# Side-chain swaps in a nanobody designed against Csx3

Target, CRISPR-associated protein Csx3 from an unclassified Acaryochloris: MTTFRLDLQESLLTVHYDPNLPAENDQIVKDVTQQLAQISKQGLLIGGELLKITGKQTIPLSYVIAHHVGHLYGAIAVFDPKLQRYVVAITHSPNYLLGDCLP

Starting binder, a 120-residue nanobody (VHH): QVQLQESGGGLVQAGGSLRLSCAASGSFLRINAMGWYRQAPGKQRELVAAIYYNGSTSYANSVKGRFTISRDNAANTVYLQMNSLKPEDTAVYYCNVRVLDESGNGSAYWGQGTQVTVSS

Structure prediction before any mutation:
């Protein structure tokens, strides 16, 4: 069990935070890198037009995830709790523009 | 490491057709996306078409109905059938392949480019 746990179901990547397992970003980055490698080797990052990402993240953690998945989908949209929408942060597709708000 | 071999470009009259192909070889776990971008002189590179591992496709509005992208997963090859070509389609076309590499990261690779010239 780690402070941050990744769960991928279909085209939704959820980041789960456990406040009872405190860690600093140096360990968090290592742990999440290993989880992403396992998810990839299990064949779960299958690609498609859009990956949605949600859940509490630290700033270094979000860069690790972006580096890992940024080329695997047509676009990457990250949930903004204030907007209650997924905001397109990375795009390789004409169907999604940077800053688009998705439900 | 991924190597890309592009073919199919050339000079064609307006209204004509060309078929581009791009074959990928090398070290990767899976090819998540294949496609083409194009760049005309003095312009920024733009996505023309992409096809994803799940079979979905994306097209620029300027080419919808005229261009068709397809892939042969056994040969790791992507094809772009370009019909009803216009002088505005004149550009260098670059194959782009996005892979899940053996380290589990997403990586992108670019071809050397093939010239397509459409004369009026």
């Amino acid at each position: 069990m780690t402070t941050f746990r990744l769960d991928l179901q279909e085209s939704l990547l959820t980041v789960h935070y456990d406040p009872n397992l405190p860690a600093e970003n140096d360990q968090i980055v290592k742990d999440v890198t290993q989880q992403l490698a396992q998810i990839s080797k299990q064949g779960l990052l299958i690609g498609g037009e859009l990956l949605k990402i949600t859940g509490k993240q630290t700033i270094p953690l979000s860069y690790v995830i972006a580096h890992h998945v940024g080329h695997l989908y047509g676009a990457i949209a990250v949930f903004d709790p204030k907007l209650q929408r997924y905001v397109v942060a990375i795009t390789h597709s004409p169907n999604y523009l940077l800053g688009d708000c998705l439900p | 490491q991924v190597q890309l071999q592009e073919s199919g470009g050339g000079l064609v009259q307006a209204g004509g057709s060309l078929r581009l192909s791009c074959a990928a070889s090398g070290s990767f776990l899976r090819i998540n996306a294949m496609g083409w971008y194009r760049q005309a002189p003095g312009k920024q590179r733009e996505l023309v078409a992409a096809i994803y591992y799940n079979g979905s496709t994306s097209y620029a509005n300027s080419v919808k109905g005229r261009f068709t992208i397809s892939r042969d997963n056994a040969a790791n090859t992507v094809y772009l059938q370009m019909n009803s070509l216009k002088p505005e389609d004149t550009a260098v076309y670059y194959c782009n392949v996005r892979v899940l590499d053996e380290s589990g990261n997403g990586s992108a690779y670019w071809g050397q480019g093939t010239q397509v010239t459409v004369s009026s």

The site on the target comprised the helical residues A37, S40, K41, H67 and H68, together with loop residues S11, G43, L45 to E49, H71 to G74 and H92 to N95. Numbering runs sequentially along each chain and follows no antibody scheme.

All structures and effects on binding reported here were computed, not measured. Each round applied swaps to the best binder so far, termed the baseline. The first baseline was the starting nanobody, which could not be placed reliably on the target.

## Round 1: Y52L, L100Q and G104S

Carrying Y52L, L100Q and G104S, the binder was predicted to bind worse than the baseline. The swaps removed an aromatic ring from CDR2 and made CDR3 more polar. Neither design had a reliable pose, so contacts could not explain the decline, and the swaps were dropped.

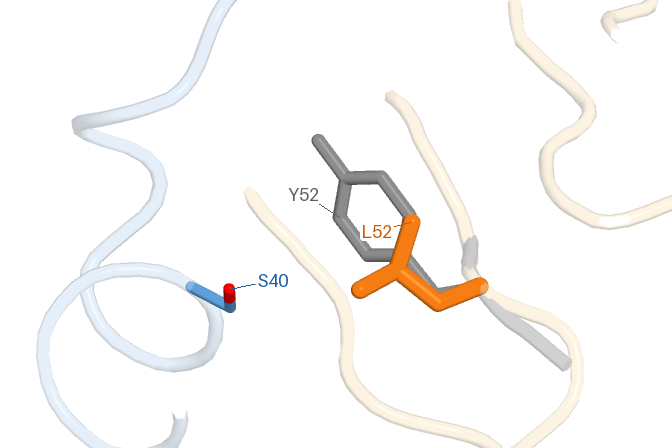
Y52L near target S40, with the old binder laid onto the new pose (old side chain gray, new orange, target residues blue). Each close-up shows one of several predicted models, with close polar atoms joined by dashes; some don't hold up in repeat predictions, and the text doesn't count them.

## Round 2: L100R and S107E

If L100R and S107E were made, binding would probably be about the same, according to the prediction. Adding opposite charges to CDR3 left the binding mode unresolved, and the starting design remained the baseline.

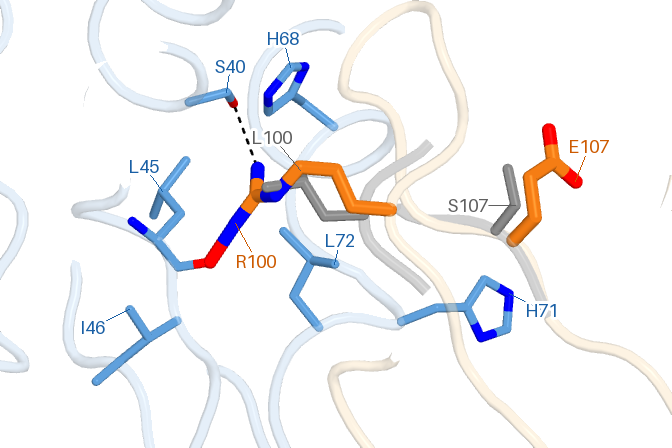
L100R and S107E with target S40, L45, I46, H68, H71 and L72.

## Round 3: Y53G, S56D and S58Y

The Y53G, S56D and S58Y variant was predicted to bind the target far better and became the baseline. With these CDR2 swaps, a well-defined pose emerged. Binder G53 formed a backbone-to-backbone hydrogen bond with target I46. Binder D56 lay against target G48 and E49, hydrogen-bonding to the E49 backbone, while binder Y58 rested on target P94 and N95.

Removing the ring at position 53 may have let the two backbones approach, and proline offers a good surface for a tyrosine ring. The gain could not be assigned to any single swap.

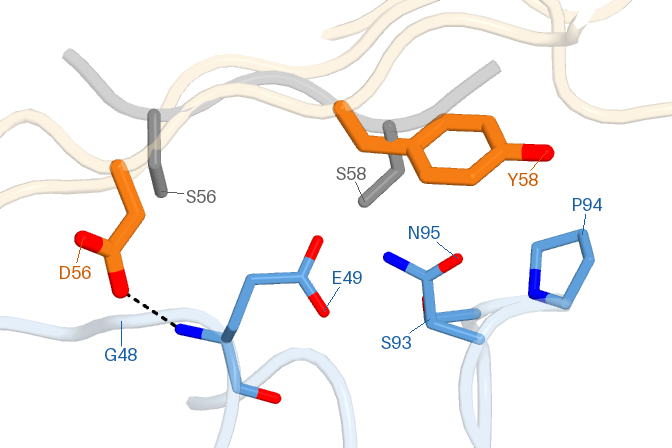
S58Y and S56D with target G48, E49, S93, P94 and N95.

## Round 4: R30L, G53Y and D56R

With R30L, G53Y and D56R, the binder was expected to bind far less tightly, and the variant was discarded. In the baseline, R30 in CDR1 touched target G43, while binder G53 and D56 bonded to the backbone of target I46 and E49. The variant had no dependable pose. Tyrosine and arginine may have crowded this closely held loop, despite the opportunity for arginine to pair with target E49.

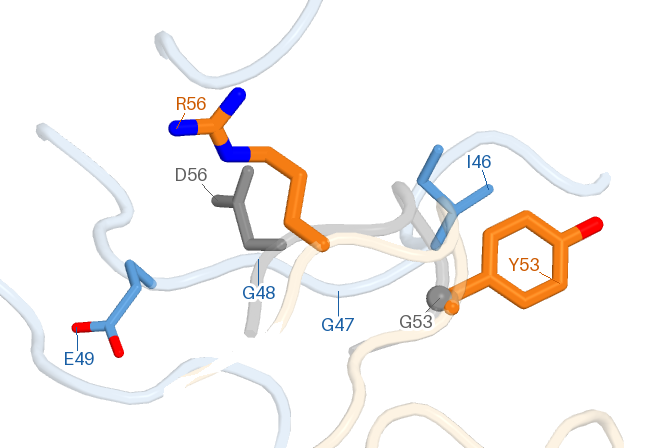
D56R and G53Y, laid onto the earlier design's pose, beside target I46 to E49.

## Round 5: R30N and Y52V

The predicted consequence of R30N and Y52V was greatly weakened binding, so the baseline stood. Binder Y52 had lain across target G48, E49 and G74, and binder R30 against target G43, but the variant could not be placed with confidence. Glycines expose flat stretches of backbone, which a ring probably covers better than a short, branched valine.

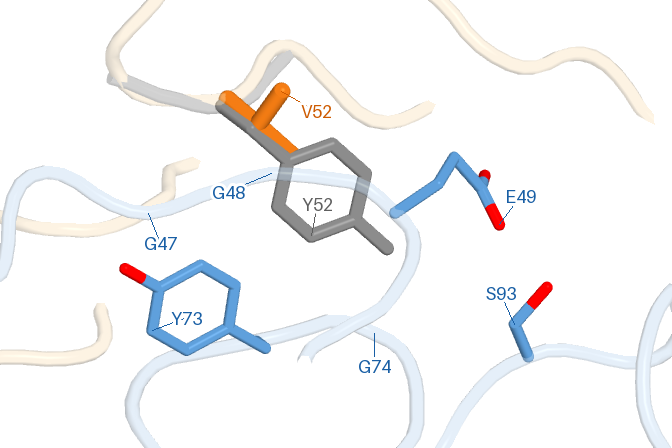
Y52V, overlaid on the earlier pose, with target G47 to E49, Y73, G74 and S93.

## Round 6: Y58W and A108D

For binding to the target, Y58W and A108D were predicted to be strongly detrimental, and neither was kept. Binder W58 retained the tyrosine's contact with target P94 and N95 and added a hydrogen bond to N95. In CDR3, however, D108 only grazed target H71, against which alanine had packed.

Binder N54 also lost its backbone bond to target G47, and binder D56 its packing against target E49. The larger ring may have displaced CDR2, although its effect was not separated from that of A108D.

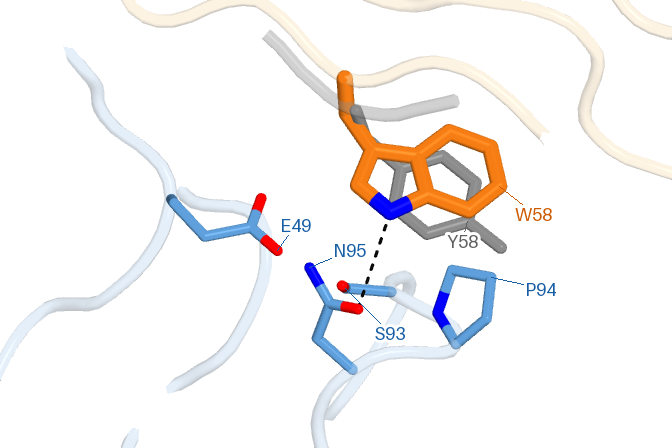
Y58W with target E49, S93, P94 and N95.

## Round 7: R98S, V99P and L100G

Carrying R98S, V99P and L100G in CDR3, the binder was modelled as binding worse than the baseline, which was retained. Binder R98 had spanned target H71 and H92. Serine still touched H71 and bonded to its backbone but did not reach H92. Binder P99, like valine, merely brushed target L72, and binder G100 gave up the leucine's packing against target S40 and L72.

Binder Y52 gained contact with target Y73, but binder R30 left target G43 and binder G106 lost its backbone bond to target H68. The shorter side chains probably left this surface less well filled.

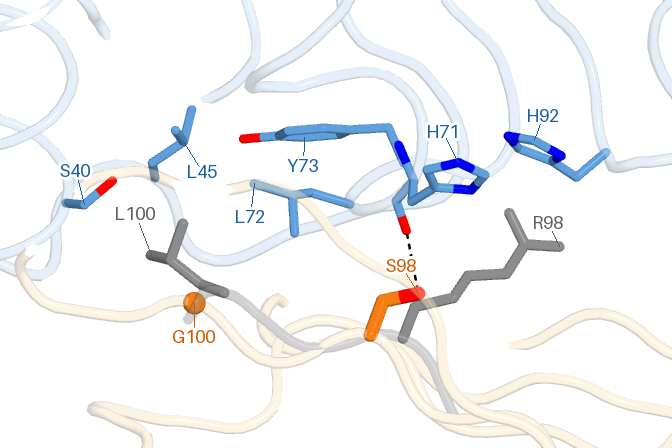
R98S and L100G with target S40, L45, H71 to Y73 and H92.

## Round 8: N32V and Y52N

If N32V and Y52N were made, predicted binding would be severely compromised, so both were dropped. N32 in CDR1 had hydrogen-bonded to the backbone of target L45 and I46 and touched target G47 and L72. A valine side chain cannot form such bonds, and asparagine lacks the ring with which binder Y52 covered target G48, E49 and G74. Either loss could explain why no reliable pose remained.

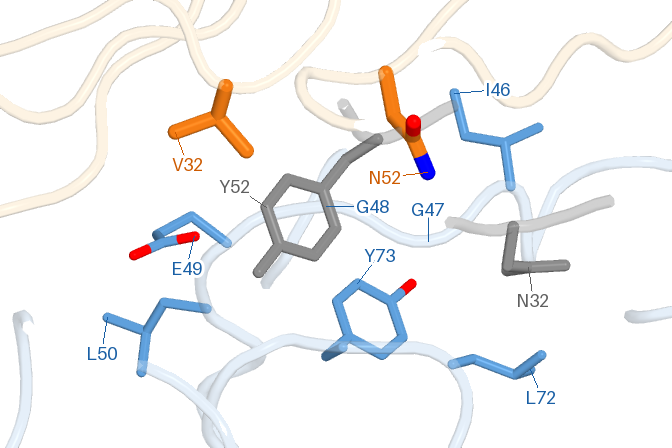
Y52N and N32V with target I46 to L50, L72 and Y73.

## Round 9: L100Q

The L100Q variant was predicted to bind the target better and became the baseline. Leucine had packed against target S40 and L72, whereas glutamine kept the L72 contact and hydrogen-bonded to S40. Its methylene groups and amide tip seemed suited to this boundary between nonpolar and polar surface.

The gain came although binder R30 and A108 lost their packing against target G43 and H71, respectively, and binder G53 its bond to target I46. The same swap had belonged to the unfavorable set in round 1, where its companions or the lack of a settled pose may have masked its value.

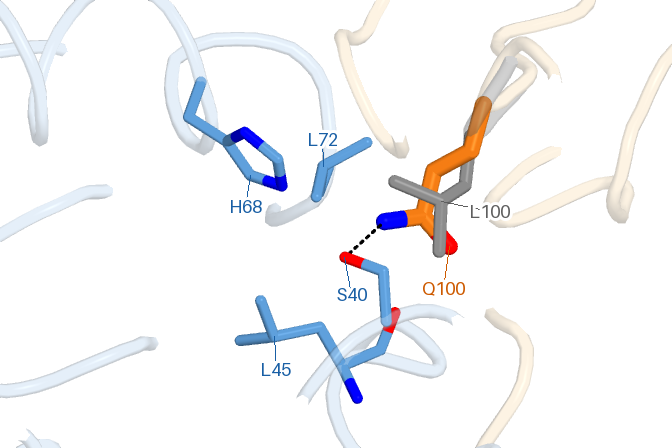
L100Q with target S40, L45, H68 and L72.

## Round 10: R98S and G106L

With R98S and G106L, the binder was expected to bind much less tightly, and the baseline was unchanged. Binder R98 had packed against target H71 and H92 and bonded to the backbone of target H71 and Y73, while binder G106 paired its backbone with that of target H68. No convincing pose survived. Because a pose had persisted with R98S in round 7, leucine at the closely apposed position 106 may have added to the damage.

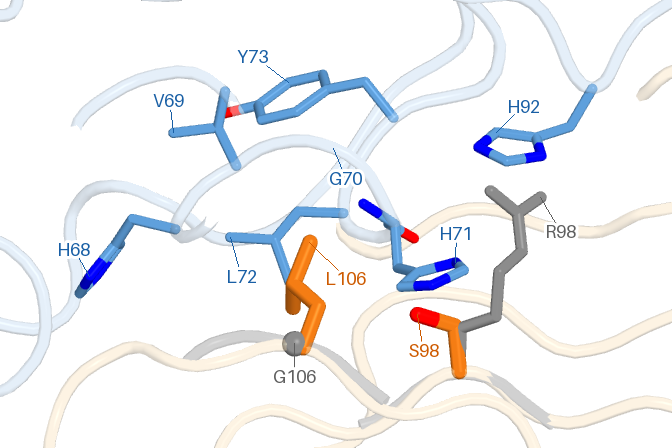
G106L and R98S, overlaid on the earlier pose, with target H68 to Y73 and H92.

## Round 11: Y58R, R98K and N105G

The computed consequence of Y58R, R98K and N105G was sharply weakened binding, and the set was rejected. The swaps removed the ring resting on target P94 and N95, the guanidinium of the residue spanning target H71 and H92, and the amide bonded to target H68. The pose became uncertain. Keeping a positive charge at binder position 98 was insufficient in this combination.

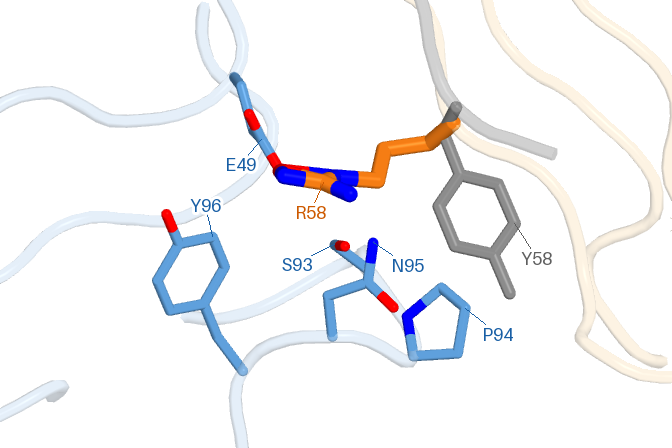
Y58R with target E49 and S93 to Y96.

## Round 12: V99A and A108E

For binding to the target, V99A and A108E were predicted to be beneficial, and both entered the baseline. Binder V99 had only skimmed target L72, and alanine made no lasting contact. Binder E108 packed against target H71, which A108 had by then scarcely reached. Binder R30 regained target G43, while binder N32 lost its bond to the backbone of target I46.

Glutamate's length may have allowed a contact that aspartate barely made in round 6, but neither swap was tested alone.

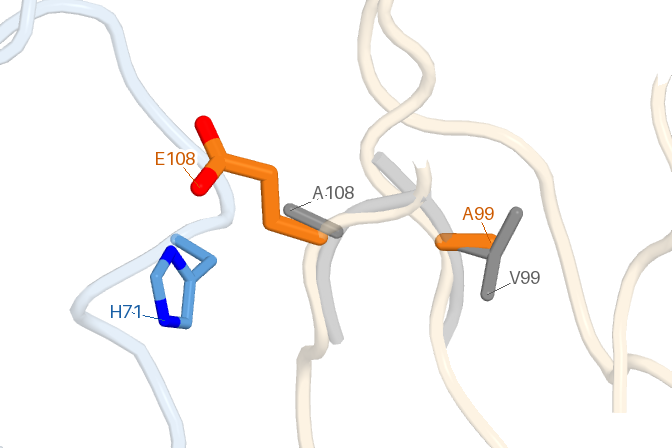
A108E and V99A with target H71.

## Round 13: Y52H, G53I and S103D

Carrying Y52H, G53I and S103D, the binder was predicted to bind far worse than the baseline and was set aside. It had no trustworthy pose. Binder G53 had been in only light contact with target I46 and G47, as had binder S103 with target A37 and H68. Histidine may have covered target G48, E49 and G74 less well than tyrosine, or isoleucine may have strained the CDR2 turn.

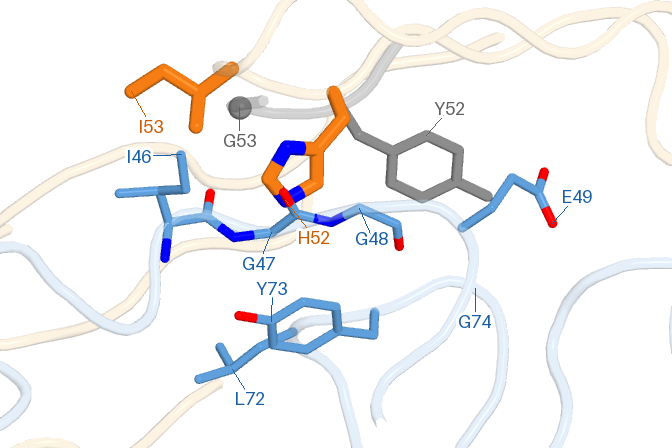
Y52H and G53I, overlaid on the earlier pose, with target I46 to E49 and L72 to G74.

## Round 14: S103M and G106S

If S103M and G106S were made, modelled binding would be compromised, so the baseline stood. Binder M103, like serine, hardly touched target A37 and H68. Binder S106 bonded to the backbone of target H68, replacing glycine's backbone-to-backbone bond, and packed against target H71 and L72. Binder N105, however, lost its hydrogen bond to target H68, suggesting that even a small side chain at 106 could disturb the loop's fit.

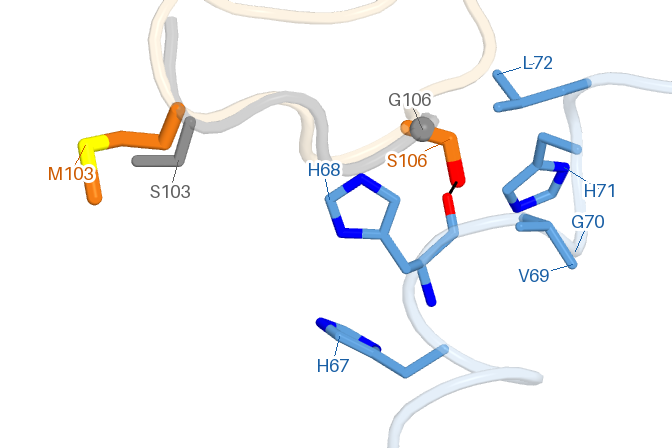
G106S and S103M with target H67 to L72.

## Round 15: Q100T

The Q100T variant was predicted to bind the target worse and was not kept. Glutamine had bonded to target S40 and packed against L72, whereas threonine only brushed target S40, L45 and L72. Binder L29 and R30 also lost their packing against target S40 and I46, respectively.

Hydrogen bonds gained from binder N32 to the target I46 backbone and from binder R98 to target H71 did not compensate. Position 100 appeared to need reach as well as polarity.

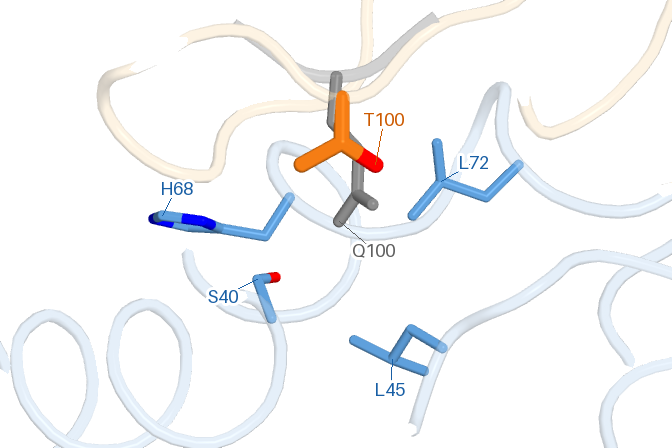
Q100T with target S40, L45, H68 and L72.

## Round 16: N54E, G104F and G106H

With N54E, G104F and G106H, the binder was expected to bind far less tightly, and the swaps were discarded. Binder N54 had lain against target I46 and G47, with a backbone bond to G47, and both binder glycines had bonded to target H68 through their backbones. The variant lacked a defined pose. Rings may have obstructed the approach to H68, and the new glutamate may have unsettled CDR2.

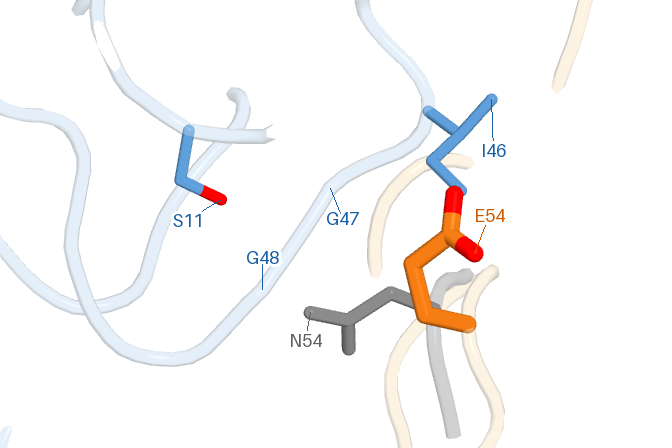
N54E, overlaid on the earlier pose, with target S11 and I46 to G48.

## Round 17: N54D and R98H

The predicted consequence of N54D and R98H was much weaker binding, leaving the baseline in place. The variant could not be positioned reliably. Aspartate introduced a charge where binder N54 had met the uncharged target I46 and G47, and histidine was perhaps too short to bridge target H71 and H92 as arginine had.

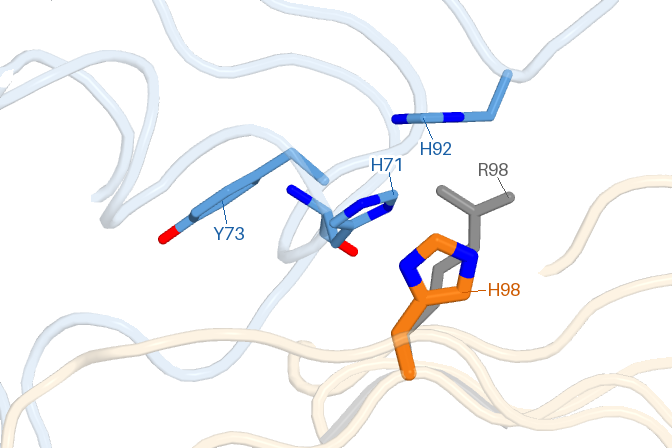
R98H, overlaid on the earlier pose, with target H71, Y73 and H92.

## Round 18: G53F and N105S

For binding to the target, G53F and N105S were computed to be detrimental, and neither was carried forward. Binder F53 packed against target I46, which glycine had only grazed, but binder N54 lost its backbone bond to target G47. Binder S105 traded asparagine's hydrogen bond to target H68 for faint contact with H67 and H68.

These losses apparently outweighed new bonds from binder N32 and Q100 to the backbone of target I46 and L45, respectively.

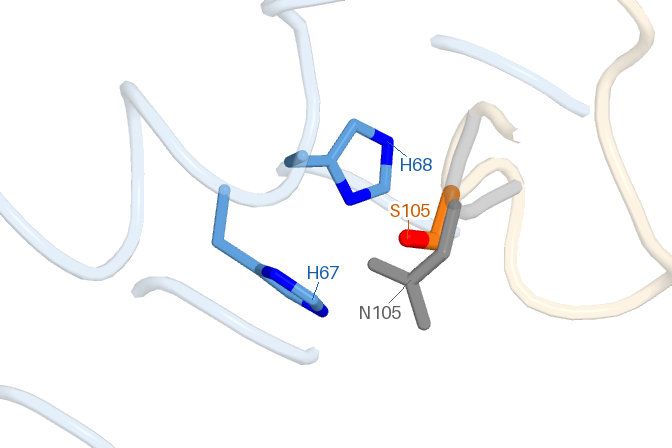
N105S with target H67 and H68.

## Round 19: G53F and R98P

Carrying G53F and R98P, the binder was predicted to bind far worse than the baseline, which was retained. No credible pose remained. Since G53F had been compatible with a pose in round 18, proline was the likelier cause. It removed the side chain spanning target H71 and H92 and may have distorted the base of CDR3.

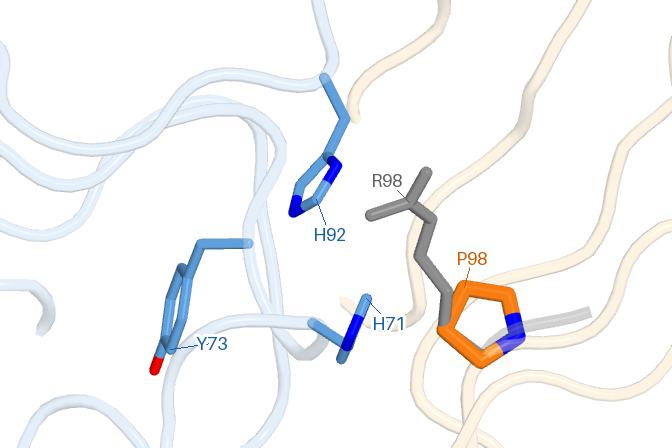
R98P with target H71, Y73 and H92.

## Final design: Y53G, S56D, S58Y, V99A, L100Q and A108E

The best design was the baseline established in round 12. It had a confidently modelled interface and was predicted to bind far better than the starting nanobody.

Final sequence: QVQLQESGGGLVQAGGSLRLSCAASGSFLRINAMGWYRQAPGKQRELVAAIYGNGDTYYANSVKGRFTISRDNAANTVYLQMNSLKPEDTAVYYCNVRAQDESGNGSEYWGQGTQVTVSS

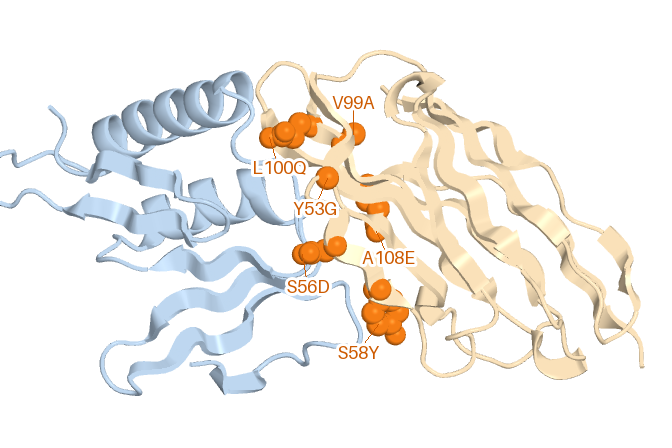
The whole final complex, with the target pale blue, the binder pale orange and side chains that differ from the start as orange spheres.

Along target L45 to E49, the predictions favored close approach to exposed backbone, with hydrogen bonds from binder N32, N54 and D56, glycine at 53 and tyrosine at 52. Binder Y58 covered target P94 and N95, joined at P94 by the binder's framework L47. Binder L29 and R30 extended the interface to target S40.

In CDR3, the predictions favored long side chains: arginine at 98 across target H71 and H92, glutamine at 100 between target S40 and L72, and glutamate at 108 against target H71. The compact binder segment G104, N105 and G106 supplied hydrogen bonds to target H68. Only position 100 was varied alone, so the other preferences were inferred from combined swaps and modelled contacts.

The predictions disfavored variants that replaced binder Y52 or R98, added bulk at 53, 104 or 106, or shortened the side chain at 100 or 105. Added contact from a larger ring was a poor trade when the binder's backbone bond to target G47 was lost along with it.